# Notebook: a minibinder for an N-acetyltransferase from Pilimelia

Target, an N-acetyltransferase from Pilimelia (possibly one domain of it): MDITVTEEPDRQRFVAHDGAERVGVLDYQVRGDVLALTHTGVDPARRGGGIATVLVTRALDAVRDSGRRIVPVCPFVDHVLRLEPRYADLVAGDRAQWSGPAGD

Starting design, a 93-residue minibinder: SIRRKGELAIAGMEKIKRELEKKEELREYAESFAEFIRRARNKLKRVKEKNLRAAVLYIISYAIQFAESLRNEISGPEKPLSELIELLRKLKQ

Predicted starting complex, target first:
């Protein structure tokens, strides 16, 4: 399985492909230099393949490479951040209140 | 009552956490539920009454979205995740 991840800025999303087949999407909303990562979806036929993890980690790499930051609104992104501390510096501090009830 | 709905949502998530803990390959997802449950309990304890409804609805919505994402990401727990989603959607109404 050879997954490629590309960004579609005009549709505000990252997309995962396996060859020509679209297998996943990570939606976002732009707020200046911050991307609020709102939804992670993977084709149900590809369940168990780890596609969402690949999609999210490659999207986070692209965010870093472009000097942008994120708010992990999507719970799956929050899950990845908890497991992969190398991305912690991408989280916009003041905007982390999007990340759920822990944001007292 | 809205506080009761929050408590039922947390109980549902605890049930899923225990189901996920049964398999080693799913324990990282169980840990993410455990962390969210801890934060949700703390929020319900500390939130002012005027903000309680919004906090409960946020907890429920977050849990639905996470359960939906997991149902598509991992194999095995589809039925219990679907049951949790159904419970949470009813509580949100």

All structures here are computed models, and whether a swap helps or hurts binding is likewise a computer prediction that no experiment has checked.

## Trial 1: S32Y and R39I

The starting design is the first "best design so far", and this trial makes two swaps in its helix 2, S32Y and R39I. The pair is far inferior by the score, so neither swap is kept. Before the change, the binder's S32 hydrogen-bonds to H79 and R82 on a target helix and packs against H79, while R39 only grazes the target's D78. The double variant has no reliably placed interface, so its new contacts cannot be read. A bulky tyrosine may not fit where a small serine sits, but the two swaps are not separated here.

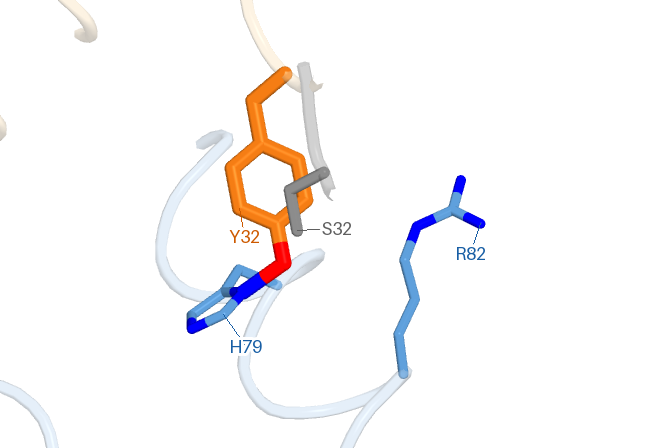
S32Y in trial 1, with the old side chain in gray, the new one in orange and target residues H79 and R82 in blue. Here and below, any dashes link polar atoms that lie close in one sampled model; some don't hold up in repeat predictions, and the text doesn't count them.

## Trial 2: S32R

Here S32R is made alone. By the score it is far inferior to the best design so far, which stays unchanged. The serine's hydrogen bonds to the target's H79 and R82 are the contacts at stake, and the model does not settle on a trustworthy position for the variant. One likely reason is charge: arginine puts a second positive group beside the target's own R82.

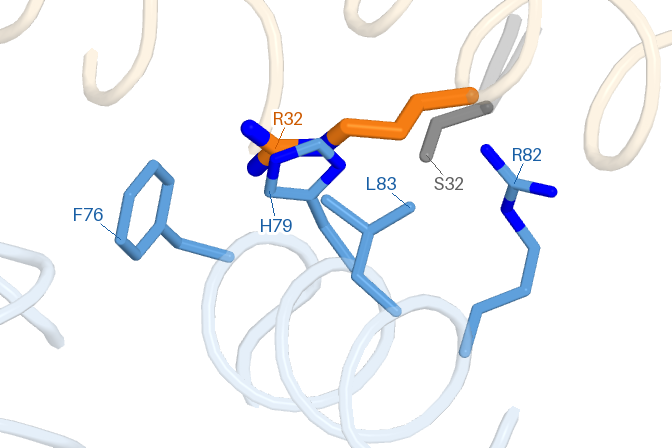
S32R in trial 2, laid onto the earlier design's pose, with target residues F76, H79, R82 and L83.

## Trial 3: Q65W

Q65W changes a residue in the binder's helix 3. The score puts it far below the best design so far, and the swap is dropped. The original Q65 side chain hydrogen-bonds to the backbone of T38, on a target strand, and also packs on P75. With tryptophan, the predicted pose is too uncertain to show what replaces those contacts. Tryptophan is much larger and cannot stand in for glutamine's polar amide, which probably costs the strand contact.

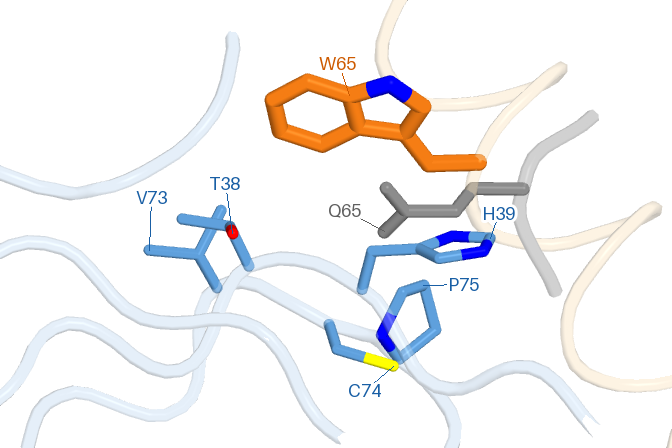
Q65W in trial 3, with target residues T38, H39, V73, C74 and P75.

## Trial 4: L70M and E73S

Two helix 3 swaps come together, L70M and E73S. The result is far inferior by the score, and both are set aside. In the best design so far, L70 packs on the target's F76. E73 does more: its side chain hydrogen-bonds to the backbone of A52, it packs on G50, A52 and F76, and its backbone pairs with that of G48. No dependable pose emerges for the variant. Serine is shorter and uncharged, so it may not reach what E73 reaches, though L70M could share the blame.

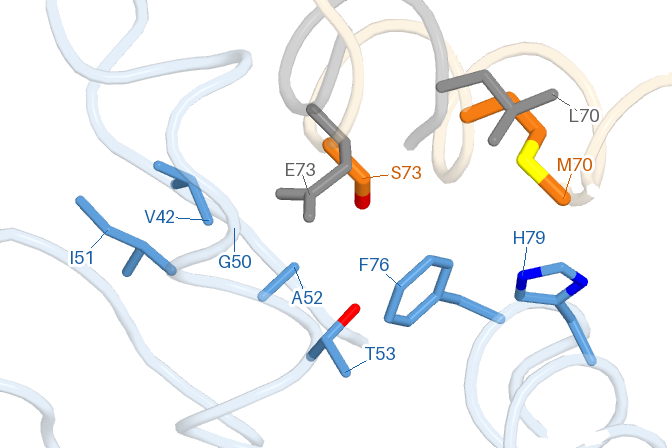
E73S and L70M in trial 4, with target residues V42, G50, I51, A52, T53, F76 and H79.

## Trial 5: R39K and F66Y

This trial pairs R39K in helix 2 with F66Y in helix 3. The pair is inferior by the score, and the best design so far carries on without it. R39 has only a marginal contact with the target's D78, and lysine keeps its positive charge. F66 is more involved, packing on P75, F76 and H79. The variant's placement is uncertain, so the contacts do not show which swap matters. Tyrosine's added hydroxyl may be unwelcome in a largely nonpolar contact, but that remains a guess.

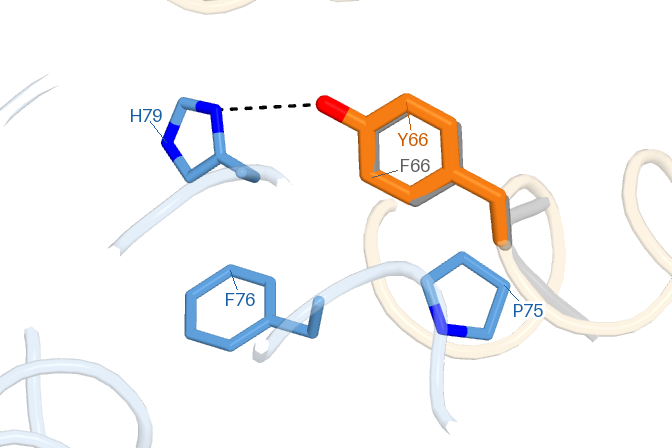
F66Y in trial 5, with target residues P75, F76 and H79.

## Trial 6: F36W

F36W enlarges an aromatic residue in helix 2. It is inferior by the score and is not carried forward. Neither F36 nor W36 holds a steady contact with the target, so any effect must be indirect. Elsewhere, E28 loses its backbone hydrogen bond to the target's R82, N72 gains a backbone pairing with G48, and R71 moves close to R47, which has the same charge. These mixed shifts do not clearly explain the drop.

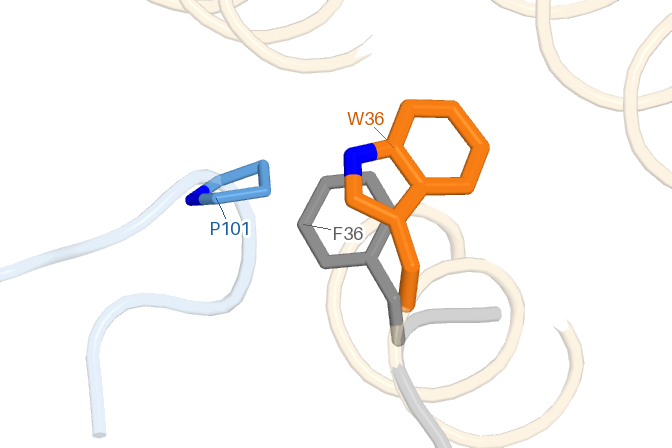
F36W in trial 6, with target residue P101.

## Trial 7: I74W

I74W falls in the loop after helix 3. By the score, this variant too is inferior to the best design so far, which remains in place. I74 lightly touches R47 and G48 in a target loop, and W74 touches only G48, just as lightly. F36, R39 and Y58 all gain packing on the target's W98, but E73 loses its backbone pairing with G48. The larger side chain may disturb that nearby pairing, although the contacts alone cannot prove it.

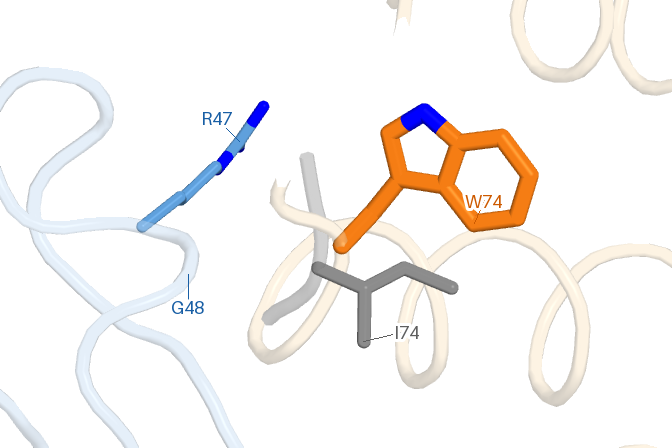
I74W in trial 7, with target residues R47 and G48.

## Trial 8: I59G

I59G strips a helix 3 residue of its side chain. The score shows practically no difference, so the best design so far stays as it is. Neither I59 nor G59 has a steady target contact, which fits the flat result. The same two changes seen with F36W appear again: N72 pairs with the backbone of G48, and R71 comes near the like-charged R47. Here they accompany no real change in score, so neither looks decisive.

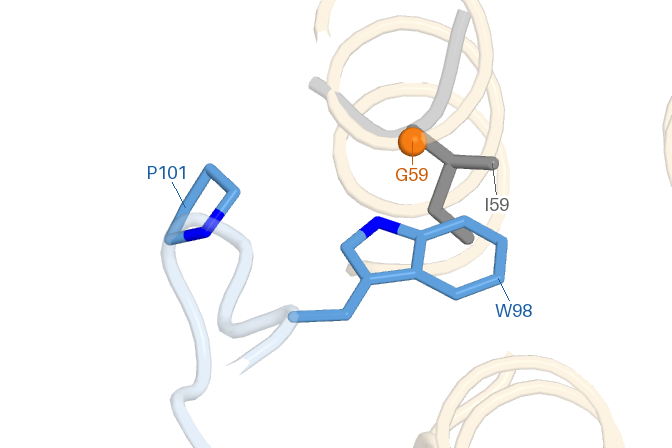
I59G in trial 8, with target residues W98 and P101.

## Trial 9: E73F

E73F tests position 73 by itself. It is far inferior by the score, and E73 is retained. The glutamate's side chain hydrogen-bonds to the backbone of A52, and the residue packs on G50, A52 and F76. Phenylalanine leaves the model without a firm pose. Since F76 is nearby, an aromatic side chain might seem at home, but it has neither charge nor hydrogen-bonding groups. That lost polarity is a plausible cause.

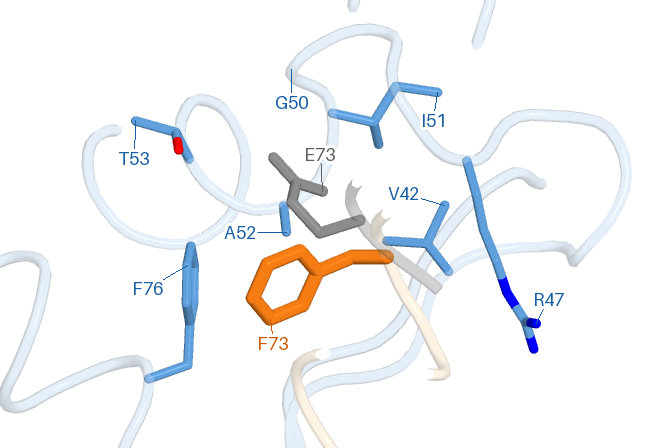
E73F in trial 9, with target residues V42, R47, G50, I51, A52, T53 and F76.

## Trial 10: F66H and S75L

F66H in helix 3 comes with S75L in the loop that follows. Together they are far inferior by the score, and neither is adopted. F66 packs on the target's P75, F76 and H79, whereas S75 merely brushes R47 and G48. The variant is not placed with confidence. Histidine is aromatic but more polar than phenylalanine, which may weaken this packing, yet the effect of S75L cannot be subtracted.

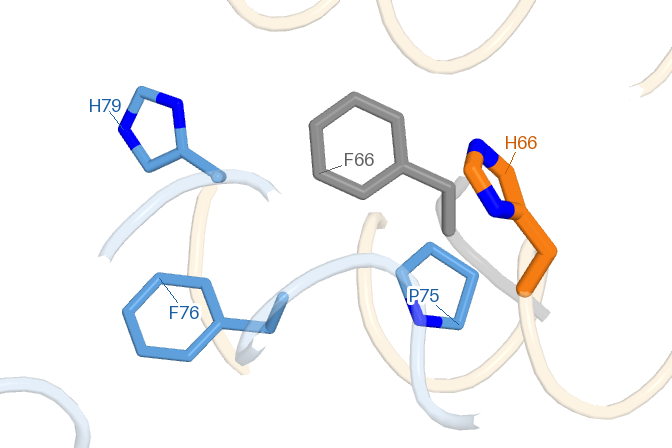
F66H in trial 10, with target residues P75, F76 and H79.

## Trial 11: S32A

S32A removes little more than a hydroxyl. Even so, the variant is far inferior by the score, and S32 stays. With alanine, the hydrogen bonds from S32 to H79 and R82 can no longer form through the side chain, and the predicted pose loses its certainty. Because alanine is also small, crowding is an unlikely explanation, and the missing polar group is the simpler one.

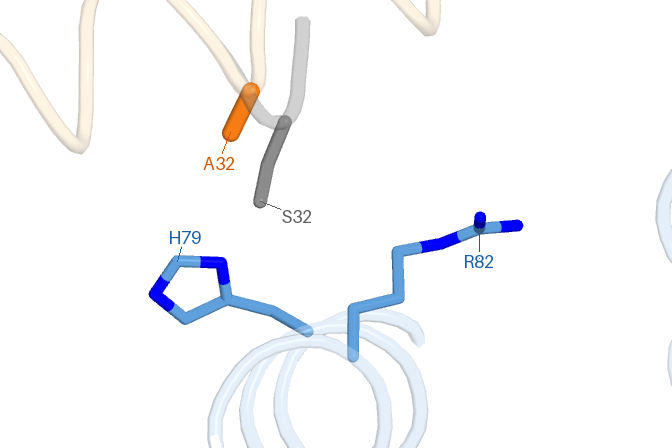
S32A in trial 11, with target residues H79 and R82.

## Trial 12: Y29T

Y29T trades a helix 2 aromatic for a small polar residue. The variant is inferior by the score, and Y29 is kept. Both residues pack on the target's H79, but the surroundings change: E28, E31 and S32 all lose their contacts with R82. N72 gains hydrogen bonds to R47 and G48, without rescuing the score. Threonine has no aromatic ring to cover H79, which may loosen this end of the interface.

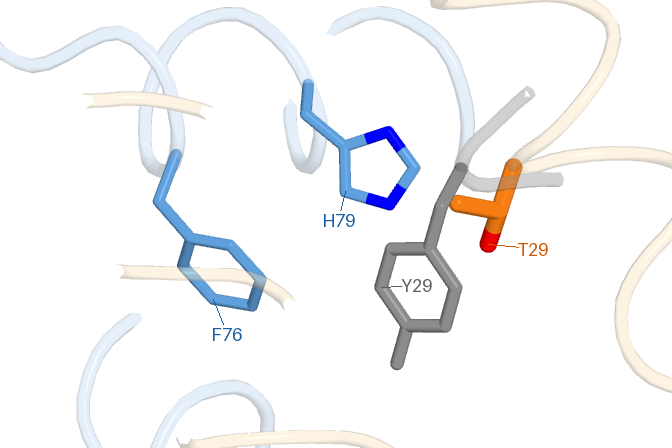
Y29T in trial 12, with target residues F76 and H79.

## Trial 13: Y58F

Y58F takes a hydroxyl off a helix 3 residue. The variant is superior by the score and becomes the best design so far, so F58 is carried forward. Y58 packs on S99 and G100, while F58 packs on Q97 and W98. R39, K43 and Y62 of the binder now pack on W98 as well. A plain phenyl ring probably suits the large aromatic face of W98.

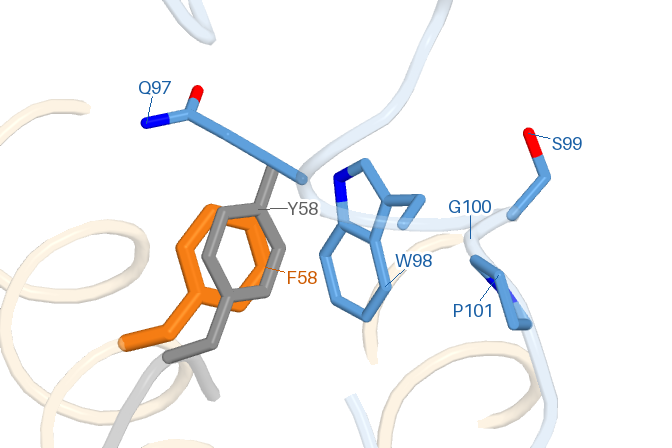
Y58F in trial 13, with target residues Q97, W98, S99, G100 and P101.

## Trial 14: F36M

F36M is made on the design that carries F58. The two are about level by the score, and the swap is not taken up. F36 now packs on the target's D78, and M36 packs on W98 instead. Meanwhile, E78 loses its salt bridge with R47. A nonpolar contact gained and a charged one lost may roughly cancel.

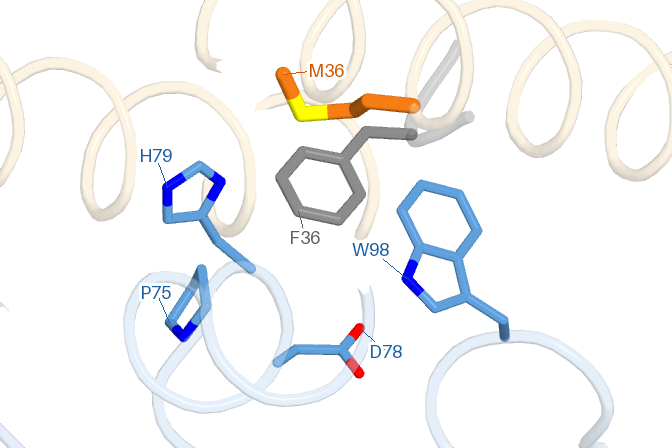
F36M in trial 14, with target residues P75, D78, H79 and W98.

## Trial 15: V47T and E73K

V47T, in the loop between helices 2 and 3, joins E73K in helix 3. The pair is far inferior by the score and goes no further. V47 has no steady target contact. In the current best, E73 hydrogen-bonds to T53 and to the backbone of A52 and T53, besides its backbone pairing with G48. The variant's pose is not reliable. Lysine reverses the charge at 73, a likely source of trouble, though V47T is not tested separately.

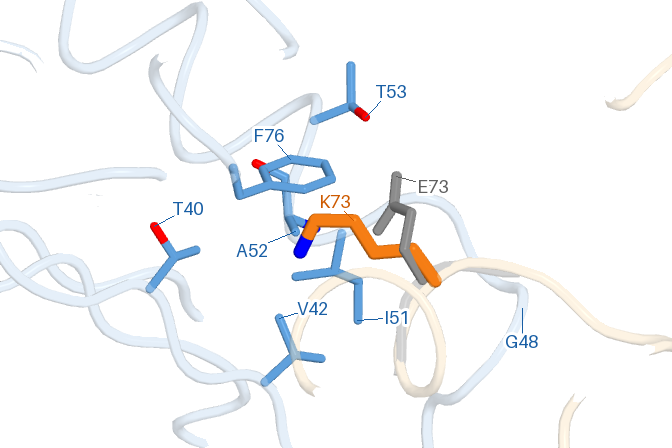
E73K in trial 15, laid onto the earlier design's pose, with target residues T40, V42, G48, I51, A52, T53 and F76.

## Trial 16: E28K and P77A

E28K in helix 2 is combined with P77A in the loop before helix 4. The pair is superior by the score, and both swaps enter the best design so far. K28 still packs on the target's L83, and its backbone now hydrogen-bonds to R82. Position 77 has no steady contact before or after. Further off, K43 hydrogen-bonds to the backbone of G100, A54 packs on A102 and F58 packs on G103. These gains fit the better score, but they do not say which swap brings it.

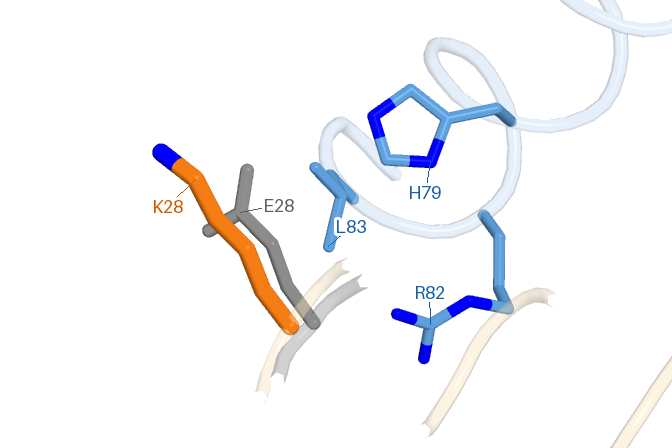
E28K in trial 16, with target residues H79, R82 and L83.

## Trial 17: S32Q

S32Q returns to position 32 with a longer polar side chain. It is inferior by the score, so S32 remains. Q32 keeps a hydrogen bond to H79 and packs on it, but loses the one to R82. K28 and E31 lose their contacts with R82 too, although Q65 gains a hydrogen bond to the backbone of T38. Polarity alone seems not to be enough here, and glutamine's extra length may be the problem.

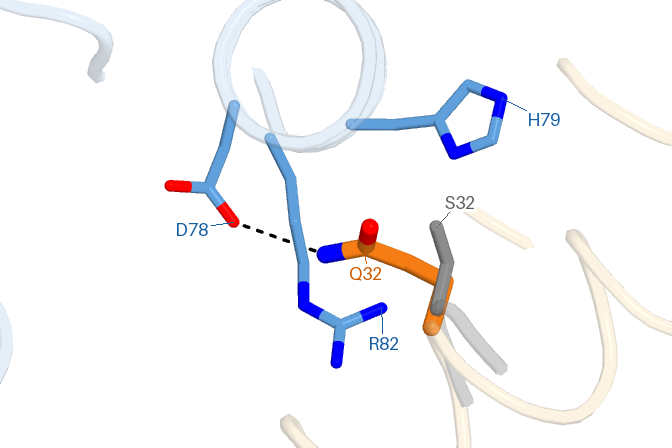
S32Q in trial 17, with target residues D78, H79 and R82.

## Trial 18: S69T

S69T adds a single methyl group in helix 3. The variant is superior by the score, and T69 is carried into the best design so far. S69 packs on F76. T69 keeps that contact, packs on T40 as well, and its side chain hydrogen-bonds to the backbone of T40. N72 and Q65 gain hydrogen bonds to the backbone of V42 and T38, while F36, K43 and A54 each lose a contact. The extra methyl probably improves the packing without giving up the hydroxyl.

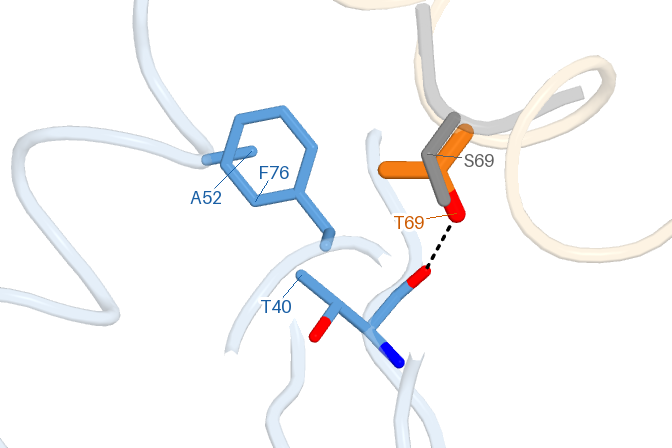
S69T in trial 18, with target residues T40, A52 and F76.

## The overall best design

The design from trial 18 is the overall best, carrying E28K, Y58F, S69T and P77A. It is far superior to the starting design by the score, and its modelled interface is confident.

Final design: SIRRKGELAIAGMEKIKRELEKKEELRKYAESFAEFIRRARNKLKRVKEKNLRAAVLFIISYAIQFAETLRNEISGAEKPLSELIELLRKLKQ

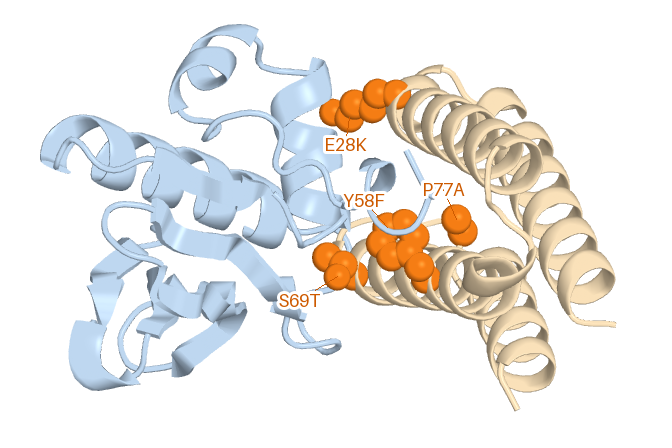
The whole final complex, with the target in pale blue, the binder in pale orange and the side chains that differ from the start as orange spheres.

## What this target wants from a binder

The predictions favor a two-helix interface. On helix 2, position 32 calls for a small polar residue beside the target's H79 and R82: tyrosine, arginine, alanine and glutamine all score lower than serine, although tyrosine was tried only alongside R39I. Position 29 favors an aromatic over threonine against H79. Lysine at 28 is compatible with the best design, but its benefit is not separated from that of P77A.

On helix 3, position 73 favors glutamate, whose side chain reaches the backbone around A52 and T53. Phenylalanine alone is far inferior there, and serine and lysine fare no better in paired trials. Position 65 favors polar glutamine over tryptophan near T38. Position 69 favors threonine, which is both compact and hydrogen-bonding, against T40 and F76. Position 58 favors phenylalanine over tyrosine beside W98. Phenylalanine also looks preferable at 66, against P75, F76 and H79, but both alternatives came with a second swap.

What to avoid, then, is bulk or added positive charge at 32, loss of the acidic side chain at 73, and a large aromatic at 65. Positions without steady target contact offer less to gain: I59G changes almost nothing, and F36W lowers the score. E31, Y62, N72 and E78 also make polar contacts in the final model, to R82, D78, V42 and R47 respectively. No swap tests them, so keeping them is a cautious choice, not a demonstrated need.